# Fitting a minibinder to the strands and loops of a major capsid protein

This site on the major capsid protein mixes greasy side chains with hydroxyl groups, exposed backbone and charges of both signs. A binder has to cover the nonpolar patches while compensating the polar groups for the water it displaces. The starting design is a helical minibinder of 93 residues. All structures and outcomes here are model predictions, so experiments could show something different.

Target sequence: MPTTTIFDTANIVRSCPNKAVSAIVDSSYPGVLVDGKKYIKAGTLVAGNGGSIFDDRTKAVVENKTEPEGIVLYDVDLTIDNTVSVLYAGEVYKDKVNGGDVTDTVKKALPLVKFISEK

Starting binder: GHNKEMKKYYKEFKKILKKFEKTVKKDGKLSKEDKKLLKKAKKLADKMPKDSEELLKYYKLFKNLNPDHLDFNDPIAIDRVLKRVRNLIKFMQ

Co-folded model of the target and the binder:
């Protein structure tokens, strides 16, 4: 049986420097459920729900695997904290992206992110 | 015992939180000194005993704050810093 991987730190960035903004996770995001608690995993591709977080800094984010605005940096327990760091520029290990492939569409949506292979 | 040592950490983190809150009330943002204070707070949290599952959970969440990835003028970032310090304190008593 696999154990929970929440806070079993996945370092998704290769190195500094990188750039991130803070965002609130939208209540509609279903999350990863562990023991009845909702989490968002590092490496999750996110975007503002109904508009860009860069146009409206109060816009909440949801997972968006096709037109992301950024990548969640750290696991967060959403039952006690509804905010995340969203990386929009930097070097990210593509194998650490959670829940989806790093497609050409994703790369075009995140032009300031360089996706690197660990291997 | 453990309660006496934990009360020392509780007092230190309360001082840190009050300093953050004072700066935010006055300036609407966290200062460059508050960034340094957050870095010191993370080191202090590493040293404190984690003697309950709740404290360990909040410690792990607090530990993931990276001062270098936070805009100290950003209200969302400020709220996250304050909230995570408050949550950590909640379970030190």
């Amino acid at each position: 049986m696999p154990t929970t991987t929440i806070f079993d730190t996945a370092n998704i960035v290769r190195s500094c420097p990188n750039k991130a903004v803070s965002a609130i996770v939208d209540s509609s995001y279903p999350g990863v459920l562990v023991d009845g608690k909702k989490y968002i995993k590092a490496g999750t591709l996110v975007a503002g729900n109904g508009g860009s977080i860069f146009d409206d800094r109060t816009k909440a984010v949801v997972e968006n695997k096709t037109e992301p605005e950024g990548i969640v940096l750290y696991d967060v327990d959403l039952t006690i904290d509804n905010t995340v760091s969203v990386l929009y520029a930097g070097e990210v290990y593509k194998d650490k992206v959670n829940g989806g492939d790093v497609t050409d569409t994703v790369k075009k949506a995140l032009p300031l992110v360089k996706f690197i292979s660990e291997k | 015992g453990h309660n006496k040592e934990m009360k020392k950490y509780y007092k230190e983190f309360k001082k840190i939180l009050k300093k953050f809150e004072k700066t935010v009330k006055k300036d609407g943002k966290l200062s460059k000194e508050d960034k340094k204070l957050l870095k010191k707070a993370k080191k202090l949290a590493d040293k404190m005993p984690k003697d309950s599952e709740e404290l360990l959970k909040y410690y792990k969440l607090f530990k993931n704050l990276n001062p270098d990835h936070l805009d100290f003028n950003d209200p969302i970032a400020i709220d996250r810093v304050l909230k995570r310090v408050r949550n950590l304190i909640k379970f030190m008593q």

Binder helix 3 lies against target Phe7, Tyr74, Val76 and Ile80. The binder loop that follows reaches target Asn18, Ala20 and Arg57, and binder helix 4 meets the target stretches Ser22 to Ile24 and Ile80 to Ser85. Each variant is built on the best design so far, called the parent, and compared with it.

## The connecting loop and its flanking helices

Assuming the binder acquires p.Asn66His, the complex is predicted to be more stable. This loop residue only grazes target Tyr74, both before and after. Elsewhere, binder Leu61 loses contact with target Phe7 and Val76, and binder Lys83 gives up a hydrogen bond to target Asn82. The contacts do not explain the gain. His66 is carried forward.

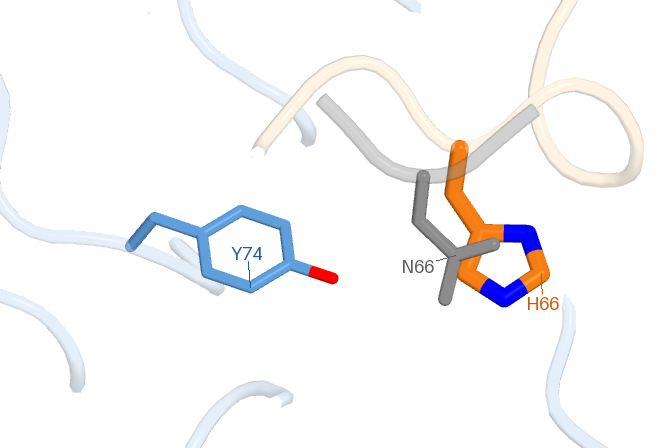
Binder p.Asn66His beside target Tyr74, with the old side chain gray, the new one orange and the target residue blue. Dashes in these pictures mark polar contacts in a single prediction; the text goes by what most predictions agree on, which may be fewer bonds.

When p.Lys57Glu and p.Arg84Met are applied, modelled binding weakens greatly. In helix 3, binder Glu57 replaces a like-charge pairing with a salt bridge to target Lys37, but sits near the negative target Asp77. In helix 4, binder Met84 merely brushes target Asp81, losing arginine's salt bridge there and its hydrogen bonding to target Thr83. That loss plausibly outweighs the new bridge, though the two effects are not separated.

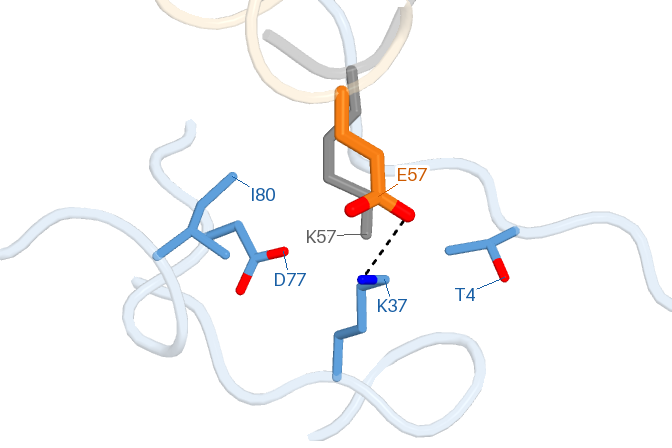
Binder p.Lys57Glu with target Thr4, Lys37, Asp77 and Ile80.

Against the parent, p.Leu61Ile with p.Arg80Lys is predicted to be far weaker. Binder Leu61 normally rests on target Ile80 and Asp81, while binder Arg80 hydrogen-bonds to target Ser22, Thr83, Ser85 and the Val84 backbone. The variant cannot be placed reliably. Lysine keeps the charge but lacks arginine's broad array of donors, and isoleucine branches closer to the backbone, so either substitution could be responsible.

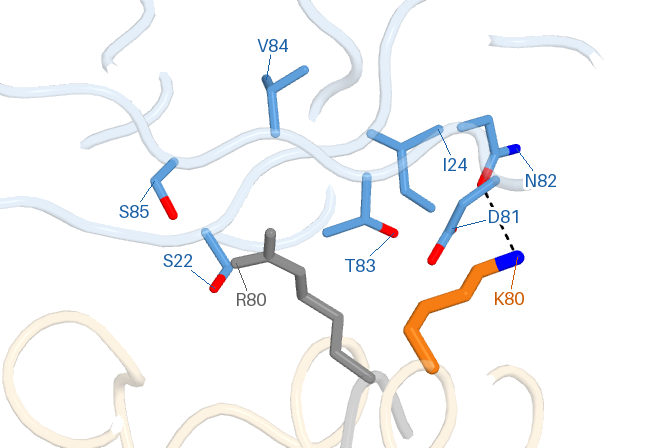
Binder p.Arg80Lys with target residues including Ser22, Thr83, Val84 and Ser85.

With p.Lys57Tyr and p.Tyr58Trp introduced, computed affinity falls sharply. Both original binder residues lean on target Ile80, and the variant has no dependable bound structure. Two bulkier neighbours may crowd this target loop.

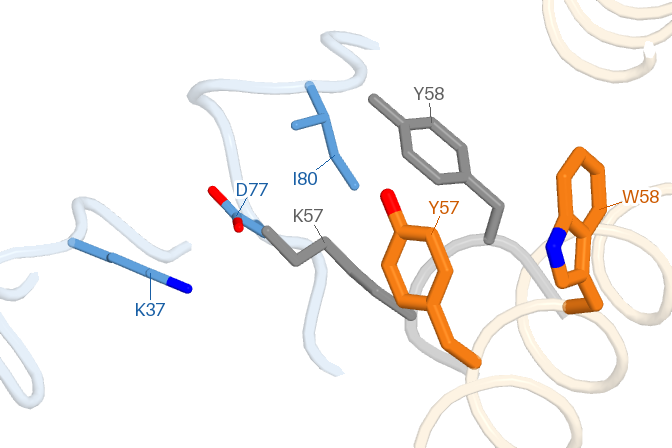
Binder p.Lys57Tyr and p.Tyr58Trp, laid onto the parent's pose, with target Lys37, Asp77 and Ile80.

Together, p.Tyr58Lys and p.His69Leu are expected to render the binder far less potent at binding. One removes the ring that covers target Ile80. The other removes a loop side chain that hydrogen-bonds to target Asn18 and touches target Ala20. Either loss could matter, but the variant's placement is too uncertain to tell.

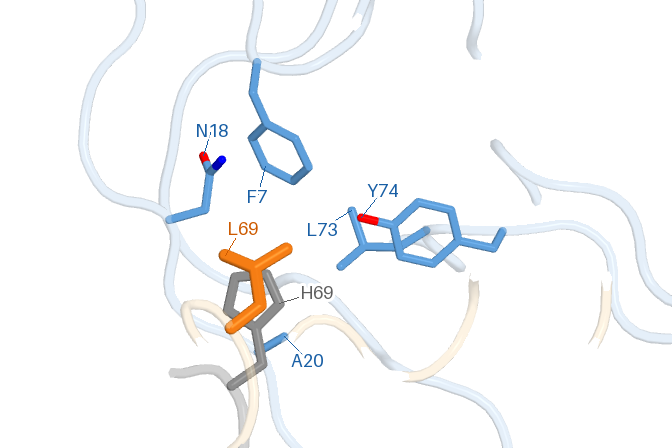
Binder p.His69Leu with target Phe7, Asn18, Ala20, Leu73 and Tyr74.

The binder with p.His69Gln and p.Val85Thr is predicted to bind more avidly than the parent. Binder Gln69 keeps the hydrogen bond to target Asn18 while letting go of target Ala20, which suggests that this packing is dispensable. Binder position 85, in helix 4, makes no lasting target contact with either side chain. Neither substitution can be credited alone, and both join the parent.

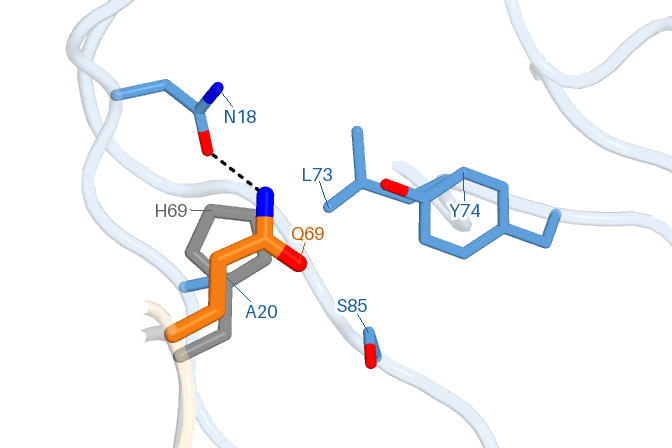
Binder p.His69Gln with target residues including Asn18 and Ala20.

## Helix 3 and the target's aromatic residues

Should the binder acquire p.Leu61Gln, the modelled complex becomes much less stable. The side chain leaves target Ile80 and Asp81 for target Phe7 and Val76, and hydrogen-bonds to the backbone of target Asp77. Binder Lys57 gains a salt bridge to that aspartate, but binder Arg80 and Arg84 both lose hydrogen bonding to target Thr83. The new contacts along helix 3 seem to come at the expense of helix 4.

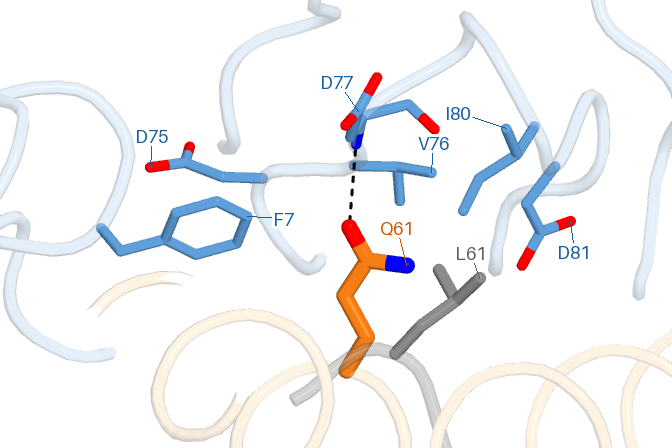
Binder p.Leu61Gln with target residues including Phe7, Val76, Asp77, Ile80 and Asp81.

When p.Lys60Arg and p.His66Glu are applied, binding is expected to strengthen. Binder Lys60 only skims target Asp8, whereas Arg60 lies against target Phe7, and arginine's flat cationic group generally suits an aromatic ring. Binder Glu66 retains the hydrogen bond and packing that histidine makes with target Tyr74 in the current parent. The new ring contact is a plausible cause, but it is not tested alone. Both substitutions are kept.

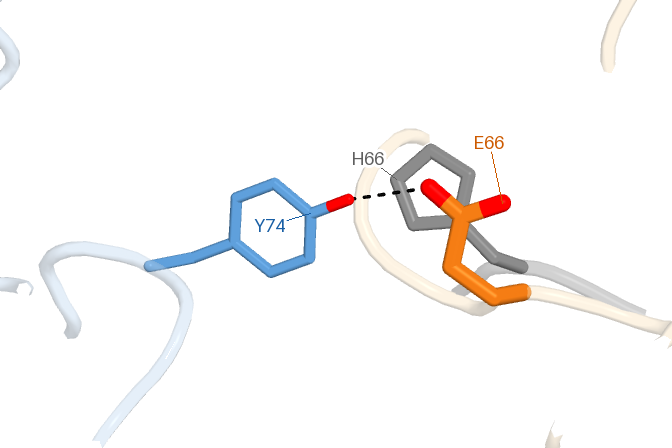
Binder p.His66Glu beside target Tyr74.

## The charged contacts and their neighbours

Set against the parent, p.Asp74Leu gives far weaker predicted binding. Binder Asp74, in the loop, forms a salt bridge with target Arg57. Leucine finds no steady partner, and the binder shifts on the target. This single substitution suggests that the charge pair helps hold the binder in register.

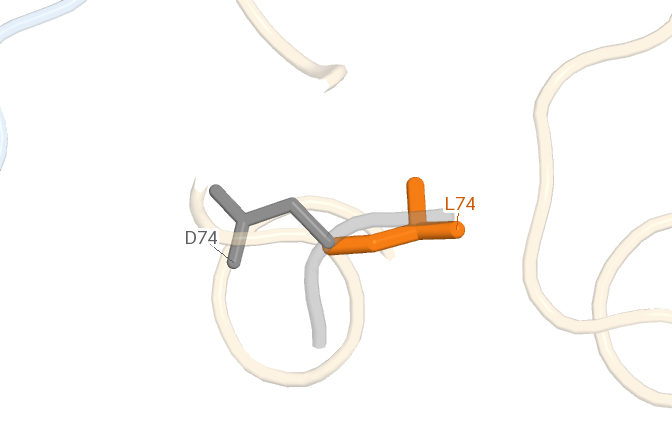
Binder p.Asp74Leu, with the parent laid onto the new pose and no target residue near enough to draw.

With p.Lys57Asn and p.Arg84Met introduced, predicted affinity falls. Binder Asn57 removes the positive charge near target Lys37 but makes only glancing contacts. Binder Met84 rests on target Asp81 without arginine's salt bridge or its hydrogen bonds to target Thr83. Binder Lys83 picks up a bridge to target Asp81, which may soften the loss. Both Met84 variants fare worse, pointing toward the arginine without isolating it.

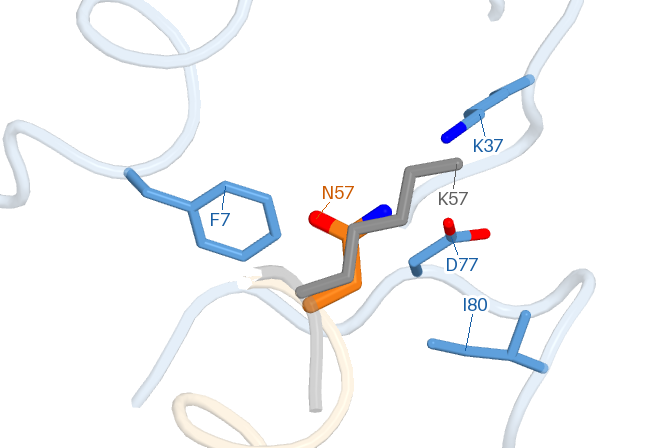
Binder p.Lys57Asn with target Phe7, Lys37, Asp77 and Ile80.

The pair p.Asn64Phe and p.Asp74His is predicted to make the binder much less potent at binding. In the parent, binder Asn64 sits against target Tyr74 and binder Asp74 pairs with target Arg57. No trustworthy arrangement emerges for the variant. Losing the acid would fit the leucine result, although the bulky phenylalanine may also contribute.

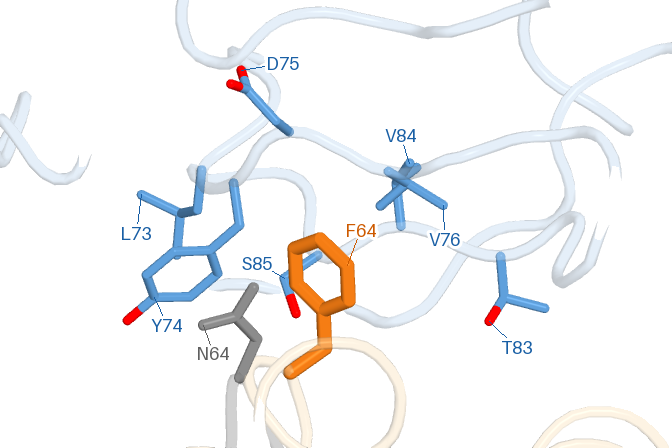
Binder p.Asn64Phe, laid onto the parent's pose, with target residues including Leu73, Tyr74, Asp75 and Val76.

A binder carrying p.Lys57Tyr and p.Arg80Ile is expected to bind far less avidly than the parent. Tyrosine removes the like charge near target Lys37, but an isoleucine side chain cannot reproduce the hydrogen bonds from binder Arg80 to target Ser22, Thr83 and Ser85. The bound geometry is unresolved, so blaming that network remains an inference.

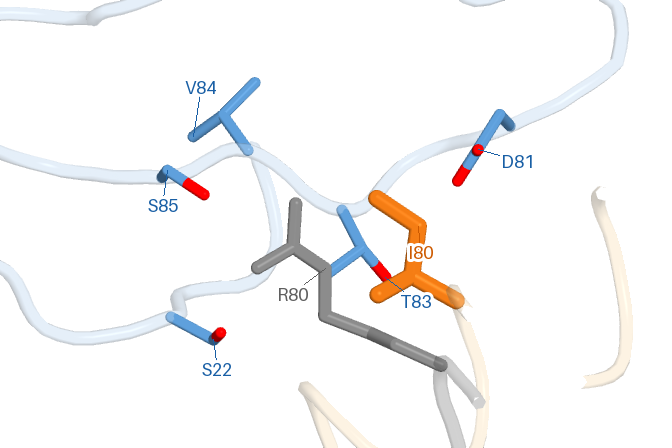
Binder p.Arg80Ile with target Ser22, Asp81, Thr83, Val84 and Ser85.

## Packing against the target's loops and strands

Assuming the binder takes on p.Leu61Phe, the computed complex is much less stable. The ring keeps target Ile80 and reaches target Phe7, Val76 and Asp77, but leaves target Asp81. As with glutamine here, binder Lys57 gains a bridge to target Asp77 while binder Arg84 loses a hydrogen bond to target Thr83. Leucine's shape may be what lets both helices sit well at once.

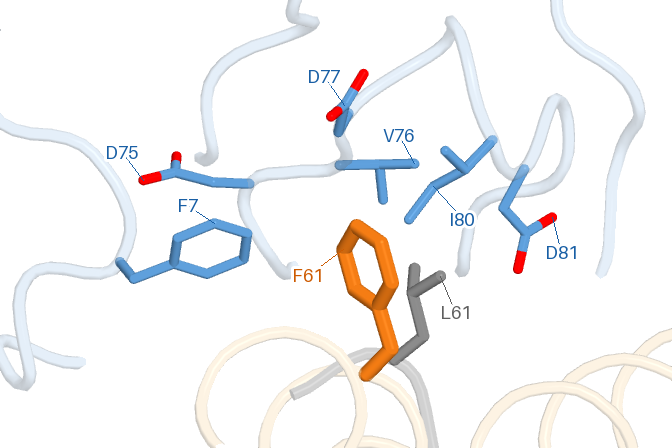
Binder p.Leu61Phe with target residues including Phe7, Val76, Asp77 and Ile80.

When p.Gln69Arg is applied, the predicted hold on the target weakens. Binder Arg69 preserves the hydrogen bond to target Asn18 and adds packing against target Asn18, Ala20 and Leu73. These contacts do not account for the decline, though partly burying a charge may carry a cost.

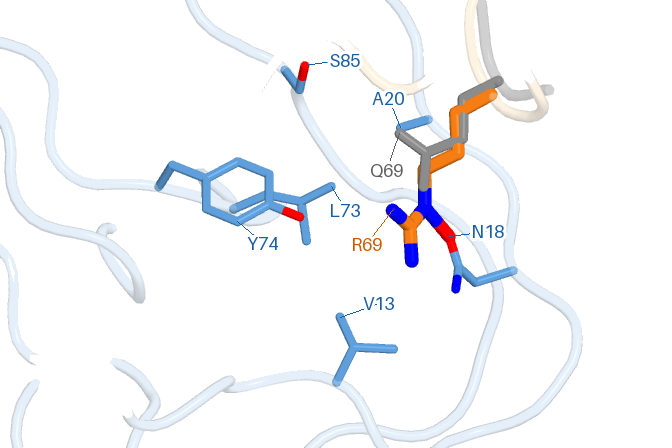
Binder p.Gln69Arg with target residues including Asn18, Ala20 and Leu73.

Compared with the parent, p.Ile76Leu is about equivalent in predicted binding. This helix 4 residue stays on target Ser22 and Ile24, trading target Arg57 for target Ala23. The strand surface appears to accept either aliphatic shape, and the parent keeps isoleucine.

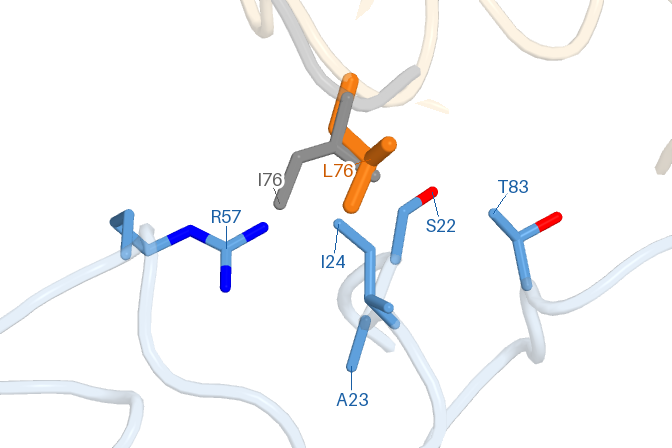
Binder p.Ile76Leu with target Ser22, Ala23, Ile24, Arg57 and Thr83.

With p.Lys57Ile and p.Leu61Tyr introduced, modelled affinity drops steeply. The binder loses its lysine near target Lys37 and its leucine on target Ile80 and Asp81, and cannot be positioned with confidence. A poorly fitting ring would agree with the phenylalanine result, but the isoleucine may share the blame.

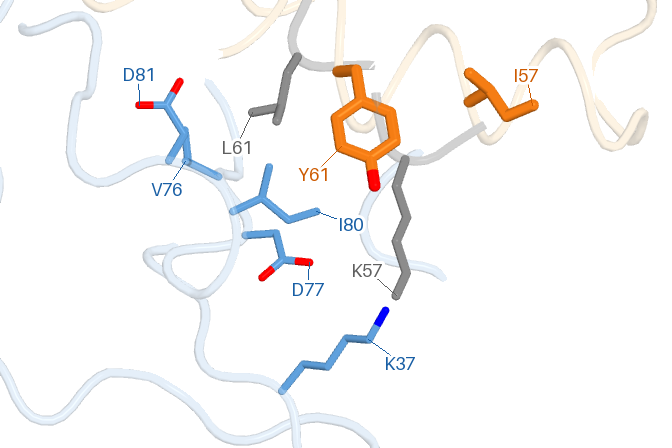
Binder p.Leu61Tyr and p.Lys57Ile with target Lys37, Val76, Asp77, Ile80 and Asp81.

## The whole interface

The best design carries p.Lys60Arg, p.Asn66Glu (by way of histidine), p.His69Gln and p.Val85Thr. It is predicted to bind far better than the starting design, and its interface is modelled with confidence.

Final binder: GHNKEMKKYYKEFKKILKKFEKTVKKDGKLSKEDKKLLKKAKKLADKMPKDSEELLKYYRLFKNLEPDQLDFNDPIAIDRVLKRTRNLIKFMQ

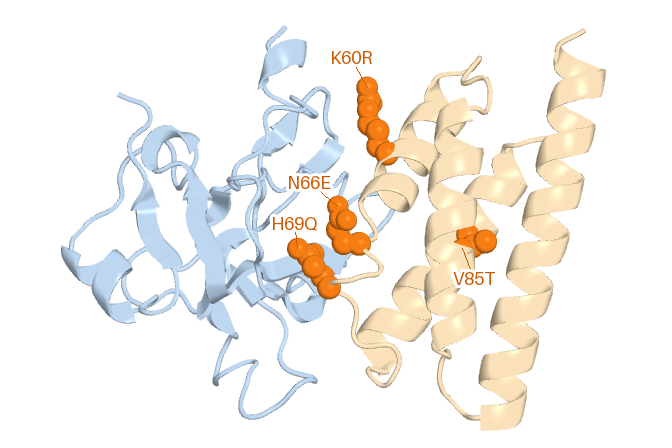
The final complex, with the target pale blue, the binder pale orange and side chains that differ from the start as orange spheres.

The predictions favor a binder that keeps its polar anchors. The clearest is binder Asp74, an acid opposite target Arg57. Binder Arg80 hydrogen-bonds to target Ser22, Thr83 and Ser85, and binder Arg84 engages target Asp81 and Thr83. Every variant lacking either arginine fares worse, although each carries a second substitution.

For packing, the predictions favor leucine at binder position 61 over a polar or aromatic residue, and accept isoleucine or leucine at 76. Evidence from paired substitutions supports binder Tyr58 on target Ile80, binder Arg60 on target Phe7, binder Glu66 at target Tyr74, and a neutral hydrogen-bonding binder Gln69 at target Asn18. Binder Lys57 is never changed alone, so its preference remains open.

The changes to avoid are those that strip the charged anchors, put arginine at binder position 69, or add contacts along helix 3 while loosening the hydrogen bonds from helix 4 to target Thr83.